Client: The target is an OTU domain-containing protein from Neoptera, possibly just one domain of it. Its sequence is: MTIDFLNVNGEMVSHIVVPITGDGACLFNSLSYLMYGTEQMAREIRKVIVSHVTKNWTEFSIMSHDNNGDNYMSSAEYFADMSQLYTYGGLCELVAAGQLFHYVFEVYHNYQLYERFGIEGYPVLRMRFTQNLSRGHFDVYLPNESEILIPQIDSWLLYSHCCEISTHPNSAMVLDCA

The starting design is a 68-residue minibinder: MVYRATREGKKETVYMTRDEETGKVTFVARNDDDGSERSSSFRFSSSVSLLSLLRFWASQPGYEVEEV

Predicted complex (target, then binder):
């Protein structure tokens, strides 16, 4: 188990690192894990994102990047390429995710907030961005809610029964938005 | 504040600005040959600097960034 300390608003806060499959789809795999607790919804999330971008193409075209770093020339080109299972998703797809899903997605690089997507006030989901910044790897950060204060109070035994929520993946977070 | 992104061999310059009243970020791509432009705008959290957003955008496509 890997623990990273992130600079969250000037404080170093421990987070559990969940390694994500590095298969070109790591953004979508990470979003799936953050929202559903499993990478298995990555394909469905990709479809929703691609549909949103395609339907709003004039808004998104300037942020789109193909494998060569160029904007896609049309929404049809974008749809055809970005719908493929392992096409790398980046900034364009993160902006779309922030518009579609009721979360704030925070991307951290070298333990510092690199960028934030979404509307302030929604629950925060955190990702680690590593390797080459032009086509980096995304992993998941989970809150380390099981971080136990060094016992200073003899009544800590009562707290041990309440810690299980903090160690679960956020698999139910989307389901709990109701 | 306005930022400009260019890439060697690309005949397109991209500008980014943020409207401080609304928090809206605007991207404008200008064709260097004929001056035609296309643009789009998004609202981002006001707590994130325009420079960090531009660096993230520019790092994906291999652009170089400078303040204008």
């Amino acid at each position: 188990m890997t623990i990273d300390f992130l600079n969250v608003n000037g404080e170093m806060v421990s987070h559990i690192v969940v390694p994500i499959t590095g298969d070109g789809a790591c953004l979508f795999n990470s979003l799936s894990y953050l929202m559903y607790g499993t990478e298995q919804m990555a394909r469905e999330i990709r479809k929703v994102i691609v549909s949103h971008v395609t339907k709003n193409w004039t808004e998104f075209s300037i942020m789109s990047h193909d494998n060569n770093g160029d904007n896609y020339m049309s929404s049809a080109e974008y749809f055809a390429d970005m719908s493929q299972l392992y096409t790398y998703g980046g900034l364009c797809e993160l902006v779309a995710a922030g518009q579609l899903f009721h979360y704030v997605f925070e991307v951290y690089h070298n333990y510092q907030l690199y960028e934030r997507f979404g509307i302030e006030g929604y629950p925060v989901l955190r990702m680690r961005f590593t390797q080459n910044l032009s086509r980096g790897h995304f992993d998941v950060y989970l809150p380390n809610e099981s971080e136990i204060l060094i016992p200073q109070i003899d009544s800590w035994l009562l707290y041990s029964h309440c810690c299980e929520i903090s160690t679960h993946p956020n698999s139910a977070m989307v389901l709990d938005c109701a | 504040m306005v930022y400009r992104a260019t890439r060697e061999g690309k005949k397109e310059t991209v500008y980014m600005t943020r409207d401080e009243e609304t928090g809206k970020v605007t991207f404008v791509a200008r064709n260097d040959d004929d001056g035609s432009e296309r643009s789009s705008s998004f609202r981002f959290s006001s707590s994130v600097s325009l420079l960090s957003l531009l660096r993230f955008w520019a790092s994906q496509p291999g652009y170089e960034v400078e303040e204008v």

Where does it sit?

Consultant: On a site where hydrophobic target residues, including Ile62, Met63, Leu91 and Val95, lie alongside a loop carrying Asp70, a strand carrying Glu115 and another loop carrying Leu133. All structures and binding effects here are computed, not measured. Each design is compared with the template, meaning the best binder so far.

Client: Does binding survive arginine in place of the binder's Ser40 intact?

Consultant: No, it is predicted to weaken sharply. Ser40, on strand 4, rests against the target's Glu59 and hydrogen-bonds to its backbone. The variant has no reliable pose, but arginine may be too long for such a close approach.

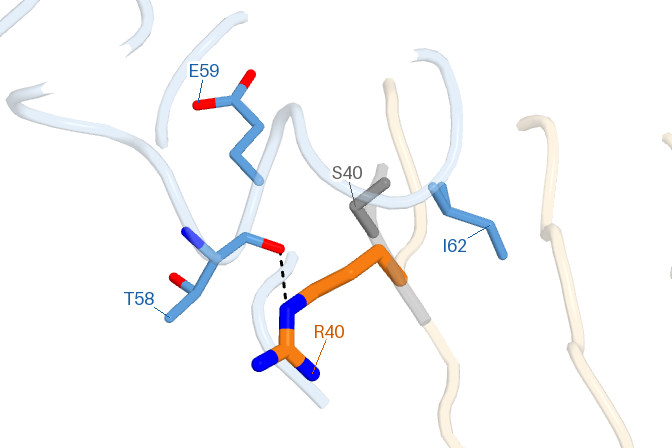
Arginine (orange) in place of Ser40 (gray), with target residues Thr58, Glu59 and Ile62 (blue). Only one of the repeated predictions is pictured each time, with dashes for its possible hydrogen bonds; the discussion ignores those that don't recur across predictions.

Client: How would you describe the impact of lysine in place of Phe42?

Consultant: Negative, the predictions say. This strand 4 ring lies against the target's Glu59, Phe60, Met63, Val95 and Gln99. Lysine's placement is uncertain, but its charge probably suits that largely hydrophobic patch poorly.

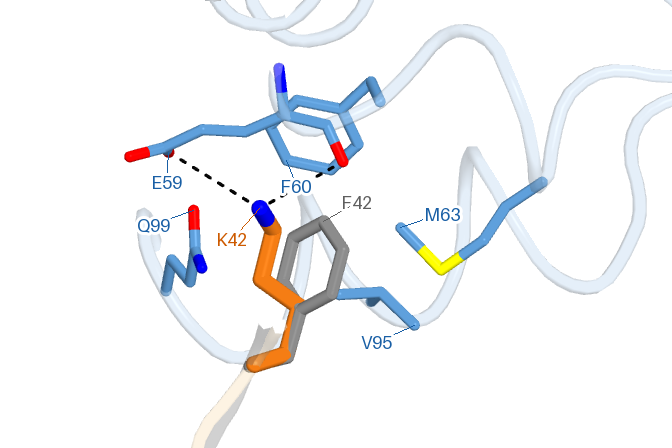
Lysine in place of Phe42, with target residues Phe60, Met63 and Val95.

Client: With arginine in place of Val28 and valine in place of Ala29, is the binder a weaker or stronger partner?

Consultant: Weaker, as modelled. On strand 3, Val28 only grazes the target's Ile62, while Ala29 sits against it. A branched valine might crowd that contact, though the pose is unresolved and either mutation could be responsible.

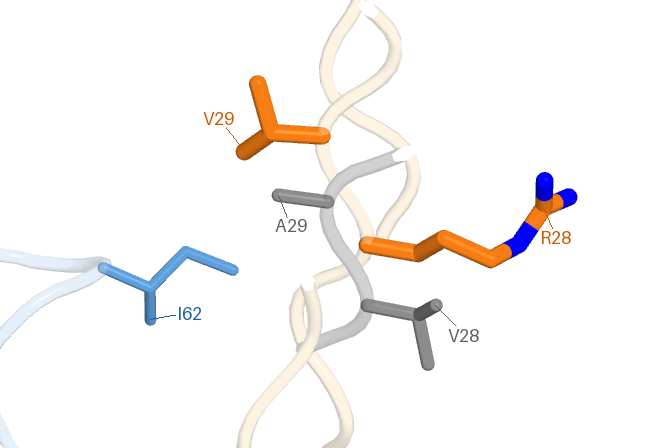
Arginine in place of Val28 and valine in place of Ala29, with the target's Ile62.

Client: True or false: phenylalanine in place of Arg38, with leucine in place of Gln60, would outperform the template.

Consultant: False, it is expected to underperform. Arg38, on strand 4, leans on the target's Ile62 and hydrogen-bonds to Asn71, a bond phenylalanine cannot make. The binder's loop residue Gln60 brushes target residues including His65 and Ser134. Losing polar groups may hurt, but no dependable pose shows how.

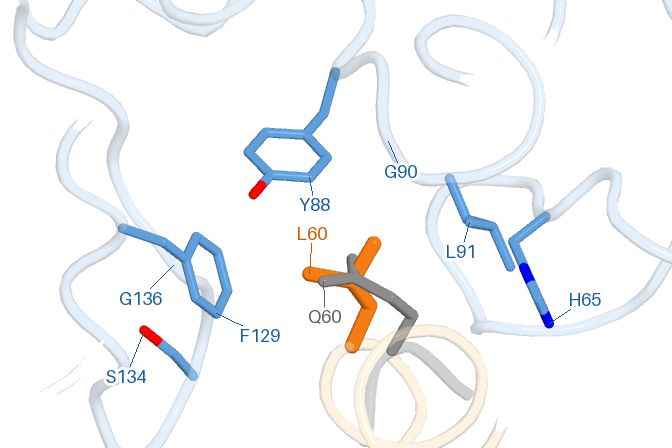
Leucine in place of Gln60, with target residues His65, Tyr88 and Ser134.

Client: Does the design with lysine in place of Ser45 hold on more tightly?

Consultant: Seemingly not; its predicted grip loosens. This loop serine touches the target's Arg116. Lysine could bring like charges together, although where it settles is unclear.

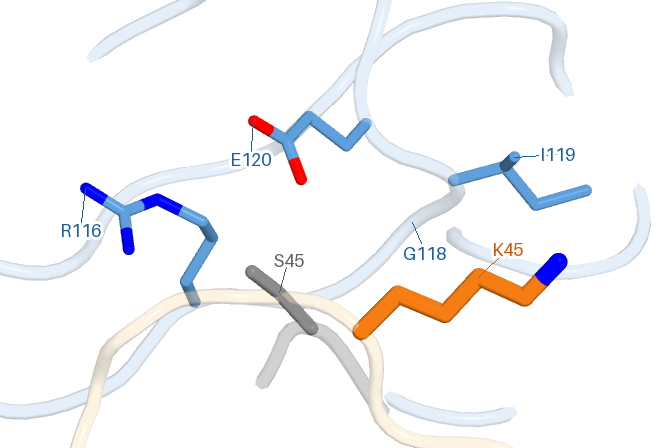
Lysine in place of Ser45, laid onto the template's pose, with target residues Arg116 and Glu120.

Client: Tell me if asparagine in place of Ser59 compromises binding.

Consultant: It doesn't; predicted binding strengthens, and this becomes the template. Ser59, on the binder's helix, touches the target's Leu133 and bonds to its backbone, whereas asparagine merely skims Ser134. The benefit may arise elsewhere: the binder's Phe44 now meets the target's Glu115, Trp57 bonds to the target's Ile62 backbone, and Gln60 reaches the target's Gly69.

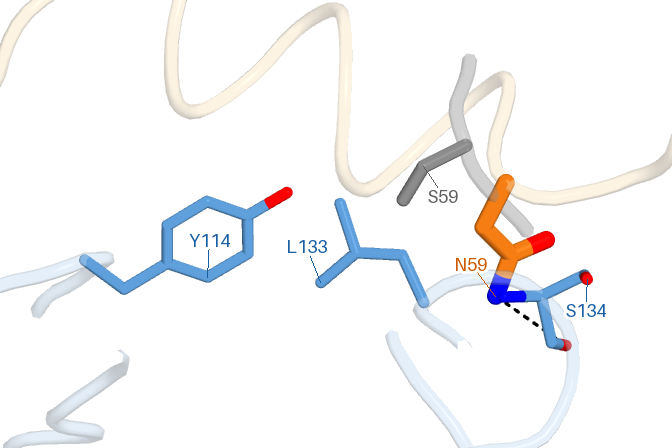
Asparagine in place of Ser59, with target residues Tyr114, Leu133 and Ser134.

Client: Does binding survive threonine in place of Arg7 and methionine in place of Phe27?

Consultant: No, computed binding falls steeply, leaving no trustworthy pose. From its loop, Arg7 forms a salt bridge with the target's Asp70, bonds to the Asn68 backbone and touches Gly69. Phe27, on strand 3, covers the target's Ile62 and Met63. Losing the charge, the flat ring or both could explain it.

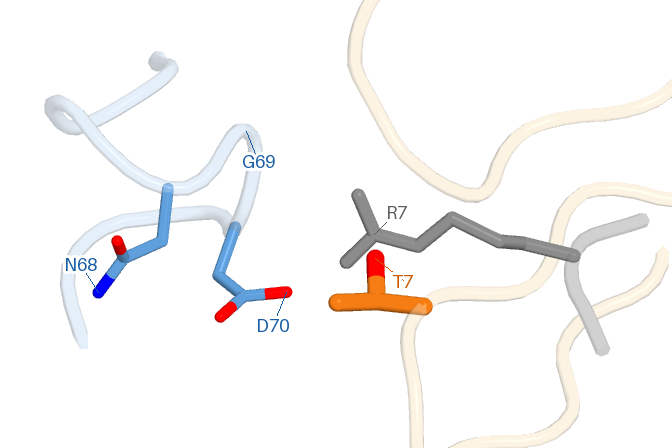
Threonine in place of Arg7, laid onto the template's pose, with target residues Asn68, Gly69 and Asp70.

Client: What is the impact of isoleucine in place of Arg7 and tryptophan in place of Arg55?

Consultant: Strongly negative, by prediction. Isoleucine cannot pair with the target's Asp70. Arg55, on the helix, has only a glancing contact with the target's Tyr114, so the salt bridge is the likelier loss. Without a settled pose, though, tryptophan's bulk remains a suspect.

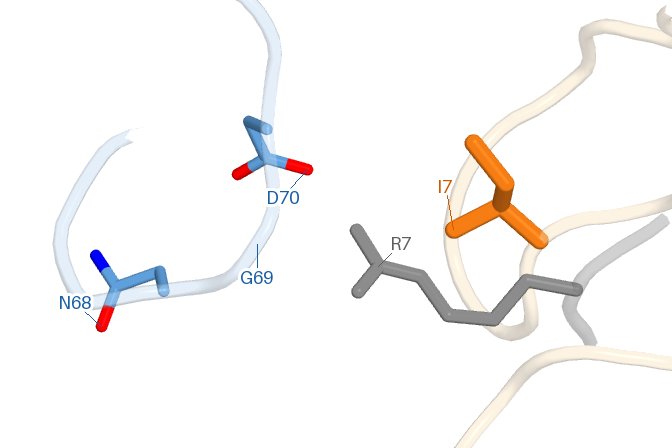
Isoleucine in place of Arg7, laid onto the template's pose, with target residues Asn68, Gly69 and Asp70.

Client: Do methionine in place of Phe56 and alanine in place of Asn59 make a weaker or stronger partner?

Consultant: Weaker, it appears from the modelling. On the helix, methionine keeps the ring's contacts with the target's Leu91, Tyr114 and Phe117 but loses Leu94, Phe129 and Phe138. Alanine rests on the target's Leu133. Poorer filling of a hydrophobic hollow is plausible, but neither mutation is isolated, and other contacts shift too.

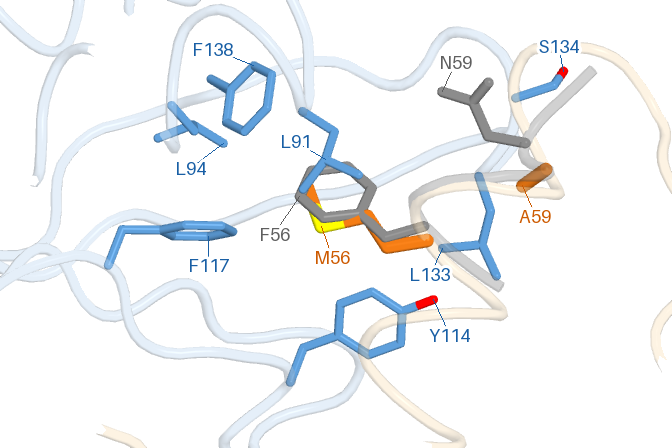
Methionine in place of Phe56 and alanine in place of Asn59, with target residues Leu91, Tyr114, Phe117 and Leu133.

Client: True or false: glutamine in place of Arg7, with asparagine in place of Ser47, would beat the template.

Consultant: False, it is predicted to fall far behind. Glutamine can hydrogen-bond but offers no charge to the target's Asp70. The loop residue Ser47 bonds to the target's Arg116, and the variant's pose is too uncertain to tell whether asparagine does likewise.

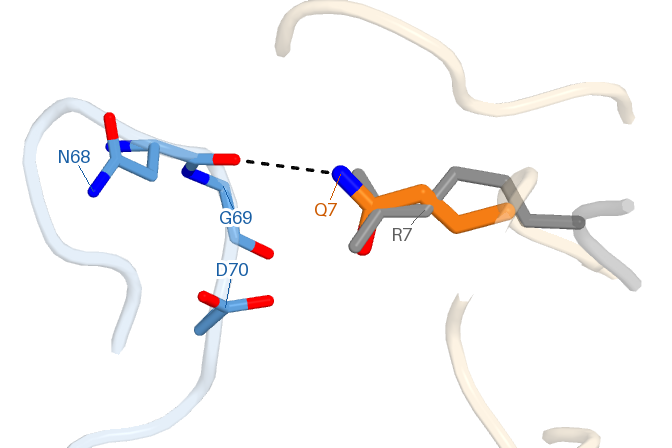
Glutamine in place of Arg7, with target residues Asn68, Gly69 and Asp70.

Client: With phenylalanine in place of Trp57 and asparagine in place of Gln60, does the binder hold on more tightly?

Consultant: Seemingly not; its modelled grip loosens greatly. Trp57, on the helix, contacts the target's Met63, His65 and Leu91 and bonds to the Ile62 backbone. Gln60 touches the target's Gly69. Both replacements are smaller, and phenylalanine lacks the ring nitrogen's hydrogen-bond donor, so both may fall short. No clear pose emerges to confirm this.

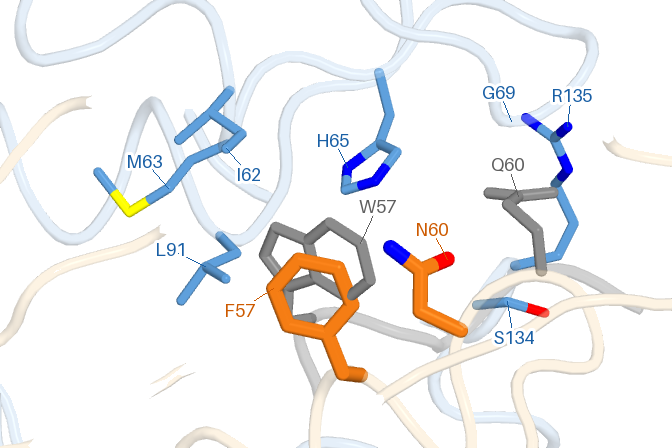
Phenylalanine in place of Trp57 and asparagine in place of Gln60, with target residues Ile62, His65, Gly69 and Leu91.

Client: Tell me if lysine in place of Arg7 and glutamate in place of Ser47 compromise binding.

Consultant: They don't; predicted binding is far stronger, and both join the template. Lysine keeps the salt bridge to the target's Asp70 and the bond to its Asn68 backbone, suggesting that positive charge is what matters here. Glu47 has no lasting target contact, and the bonds from binder positions 45 and 47 to the target's Arg116 disappear. Instead, the binder's Ser49 and Ser52 bond to the target's Glu115, and Ser52 makes a backbone hydrogen bond with the target's Tyr114. That rearrangement may explain the gain, but neither mutation can take sole credit.

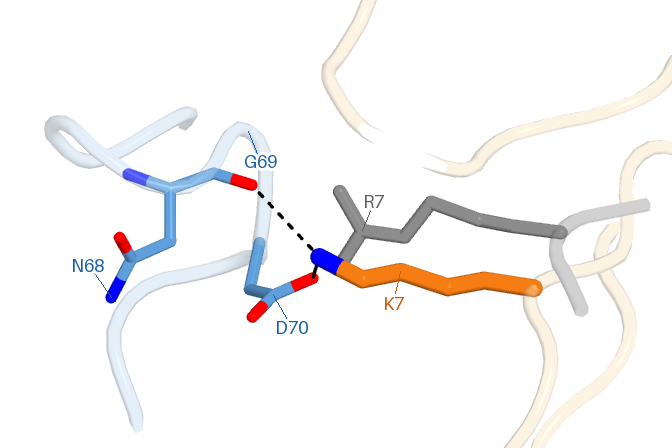
Lysine in place of Arg7, with target residues Asn68, Gly69 and Asp70.

Client: Does binding stay intact with valine in place of both Ala29 and Arg38?

Consultant: No, it is expected to weaken severely, and the binder cannot be placed with confidence. Both original residues touch the target's Ile62, and Arg38 also bonds to its Ser61 and Asn71, which valine's side chain cannot do. Valine at 29 again accompanies a loss, but again not alone.

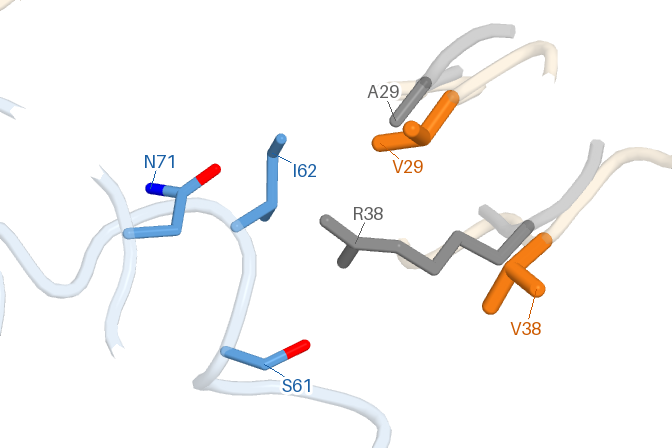
Valine in place of both Ala29 and Arg38, with target residues Ser61, Ile62 and Asn71.

Client: How would you describe the impact of leucine in place of Val28 and serine in place of Asn59?

Consultant: Positive, according to the predictions, and both are carried forward. Leucine just reaches the target's Ile62, where valine has no stable contact. Like asparagine, serine touches the target's Leu133 and bonds with Ser134, but it also nestles against the latter. Since asparagine beats serine in the starting design, leucine or the changed surroundings may be responsible; these small contact differences don't settle it.

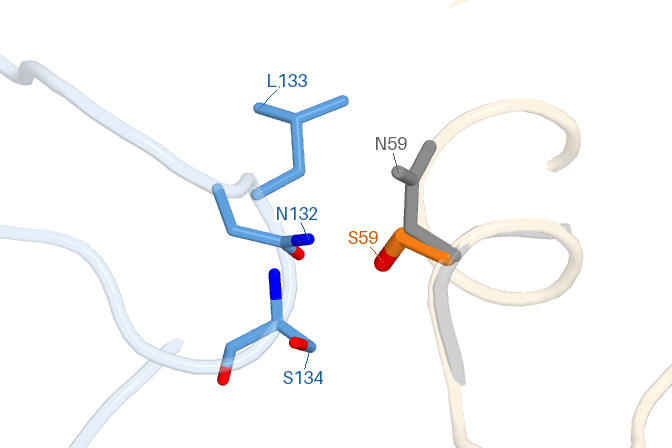
Serine in place of Asn59, with target residues Asn132, Leu133 and Ser134.

Client: Is the design with proline in place of Ser59 a weaker or stronger partner?

Consultant: Much weaker, as computed. Proline touches the target's His65 and Ser134 but gives up Leu133 and the bond to the Ser134 backbone. The binder's Ser52 and Arg55 also lose their bonds to the target's Glu115 and His109. Proline may distort the helix end, and new bonds to the target's Thr58 and Arg116 apparently cannot compensate.

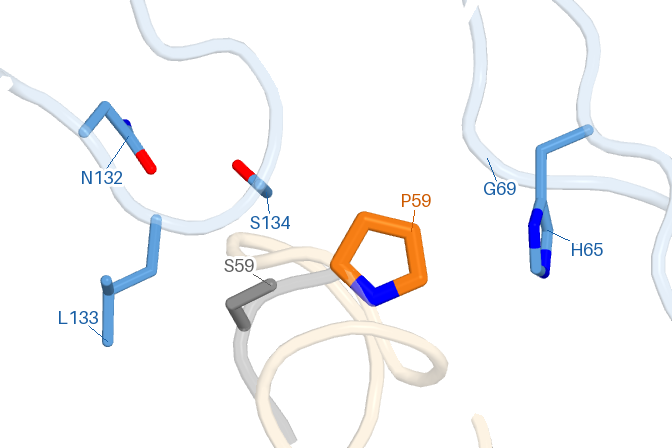
Proline in place of Ser59, with target residues His65, Leu133 and Ser134.

Client: Which design is best overall?

Consultant: The one with lysine in place of Arg7, leucine in place of Val28 and glutamate in place of Ser47, with Ser59 restored. It is predicted to bind far better than the start: MVYRATKEGKKETVYMTRDEETGKVTFLARNDDDGSERSSSFRFSSEVSLLSLLRFWASQPGYEVEEV

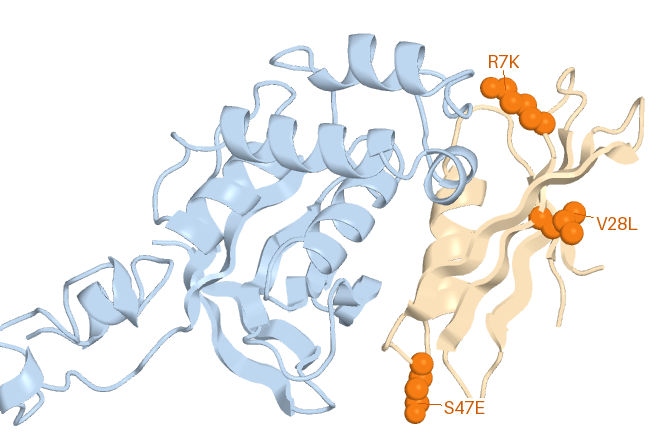
The whole final complex, with the target pale blue, the binder pale orange and side chains that differ from the start as orange spheres.

Client: What does this target want from a binder?

Consultant: The predictions favor a positive charge at binder position 7, facing the target's Asp70, and aromatic residues at 27, 42, 44, 56 and 57 over the hydrophobic surface and the target's His65. They favor keeping the binder's Ala29 and Ser40 small, with hydrogen bonds from Arg38, Ser49, Ser52 and Arg55, and serine or asparagine at 59, depending on context. Leu28 and Glu47 accompany gains while contacting little themselves. Many of these preferences rest on paired mutations or on contacts alone. The clearest things to avoid, each predicted to hurt by itself, are arginine at 40, lysine at 42 or 45, and proline at 59.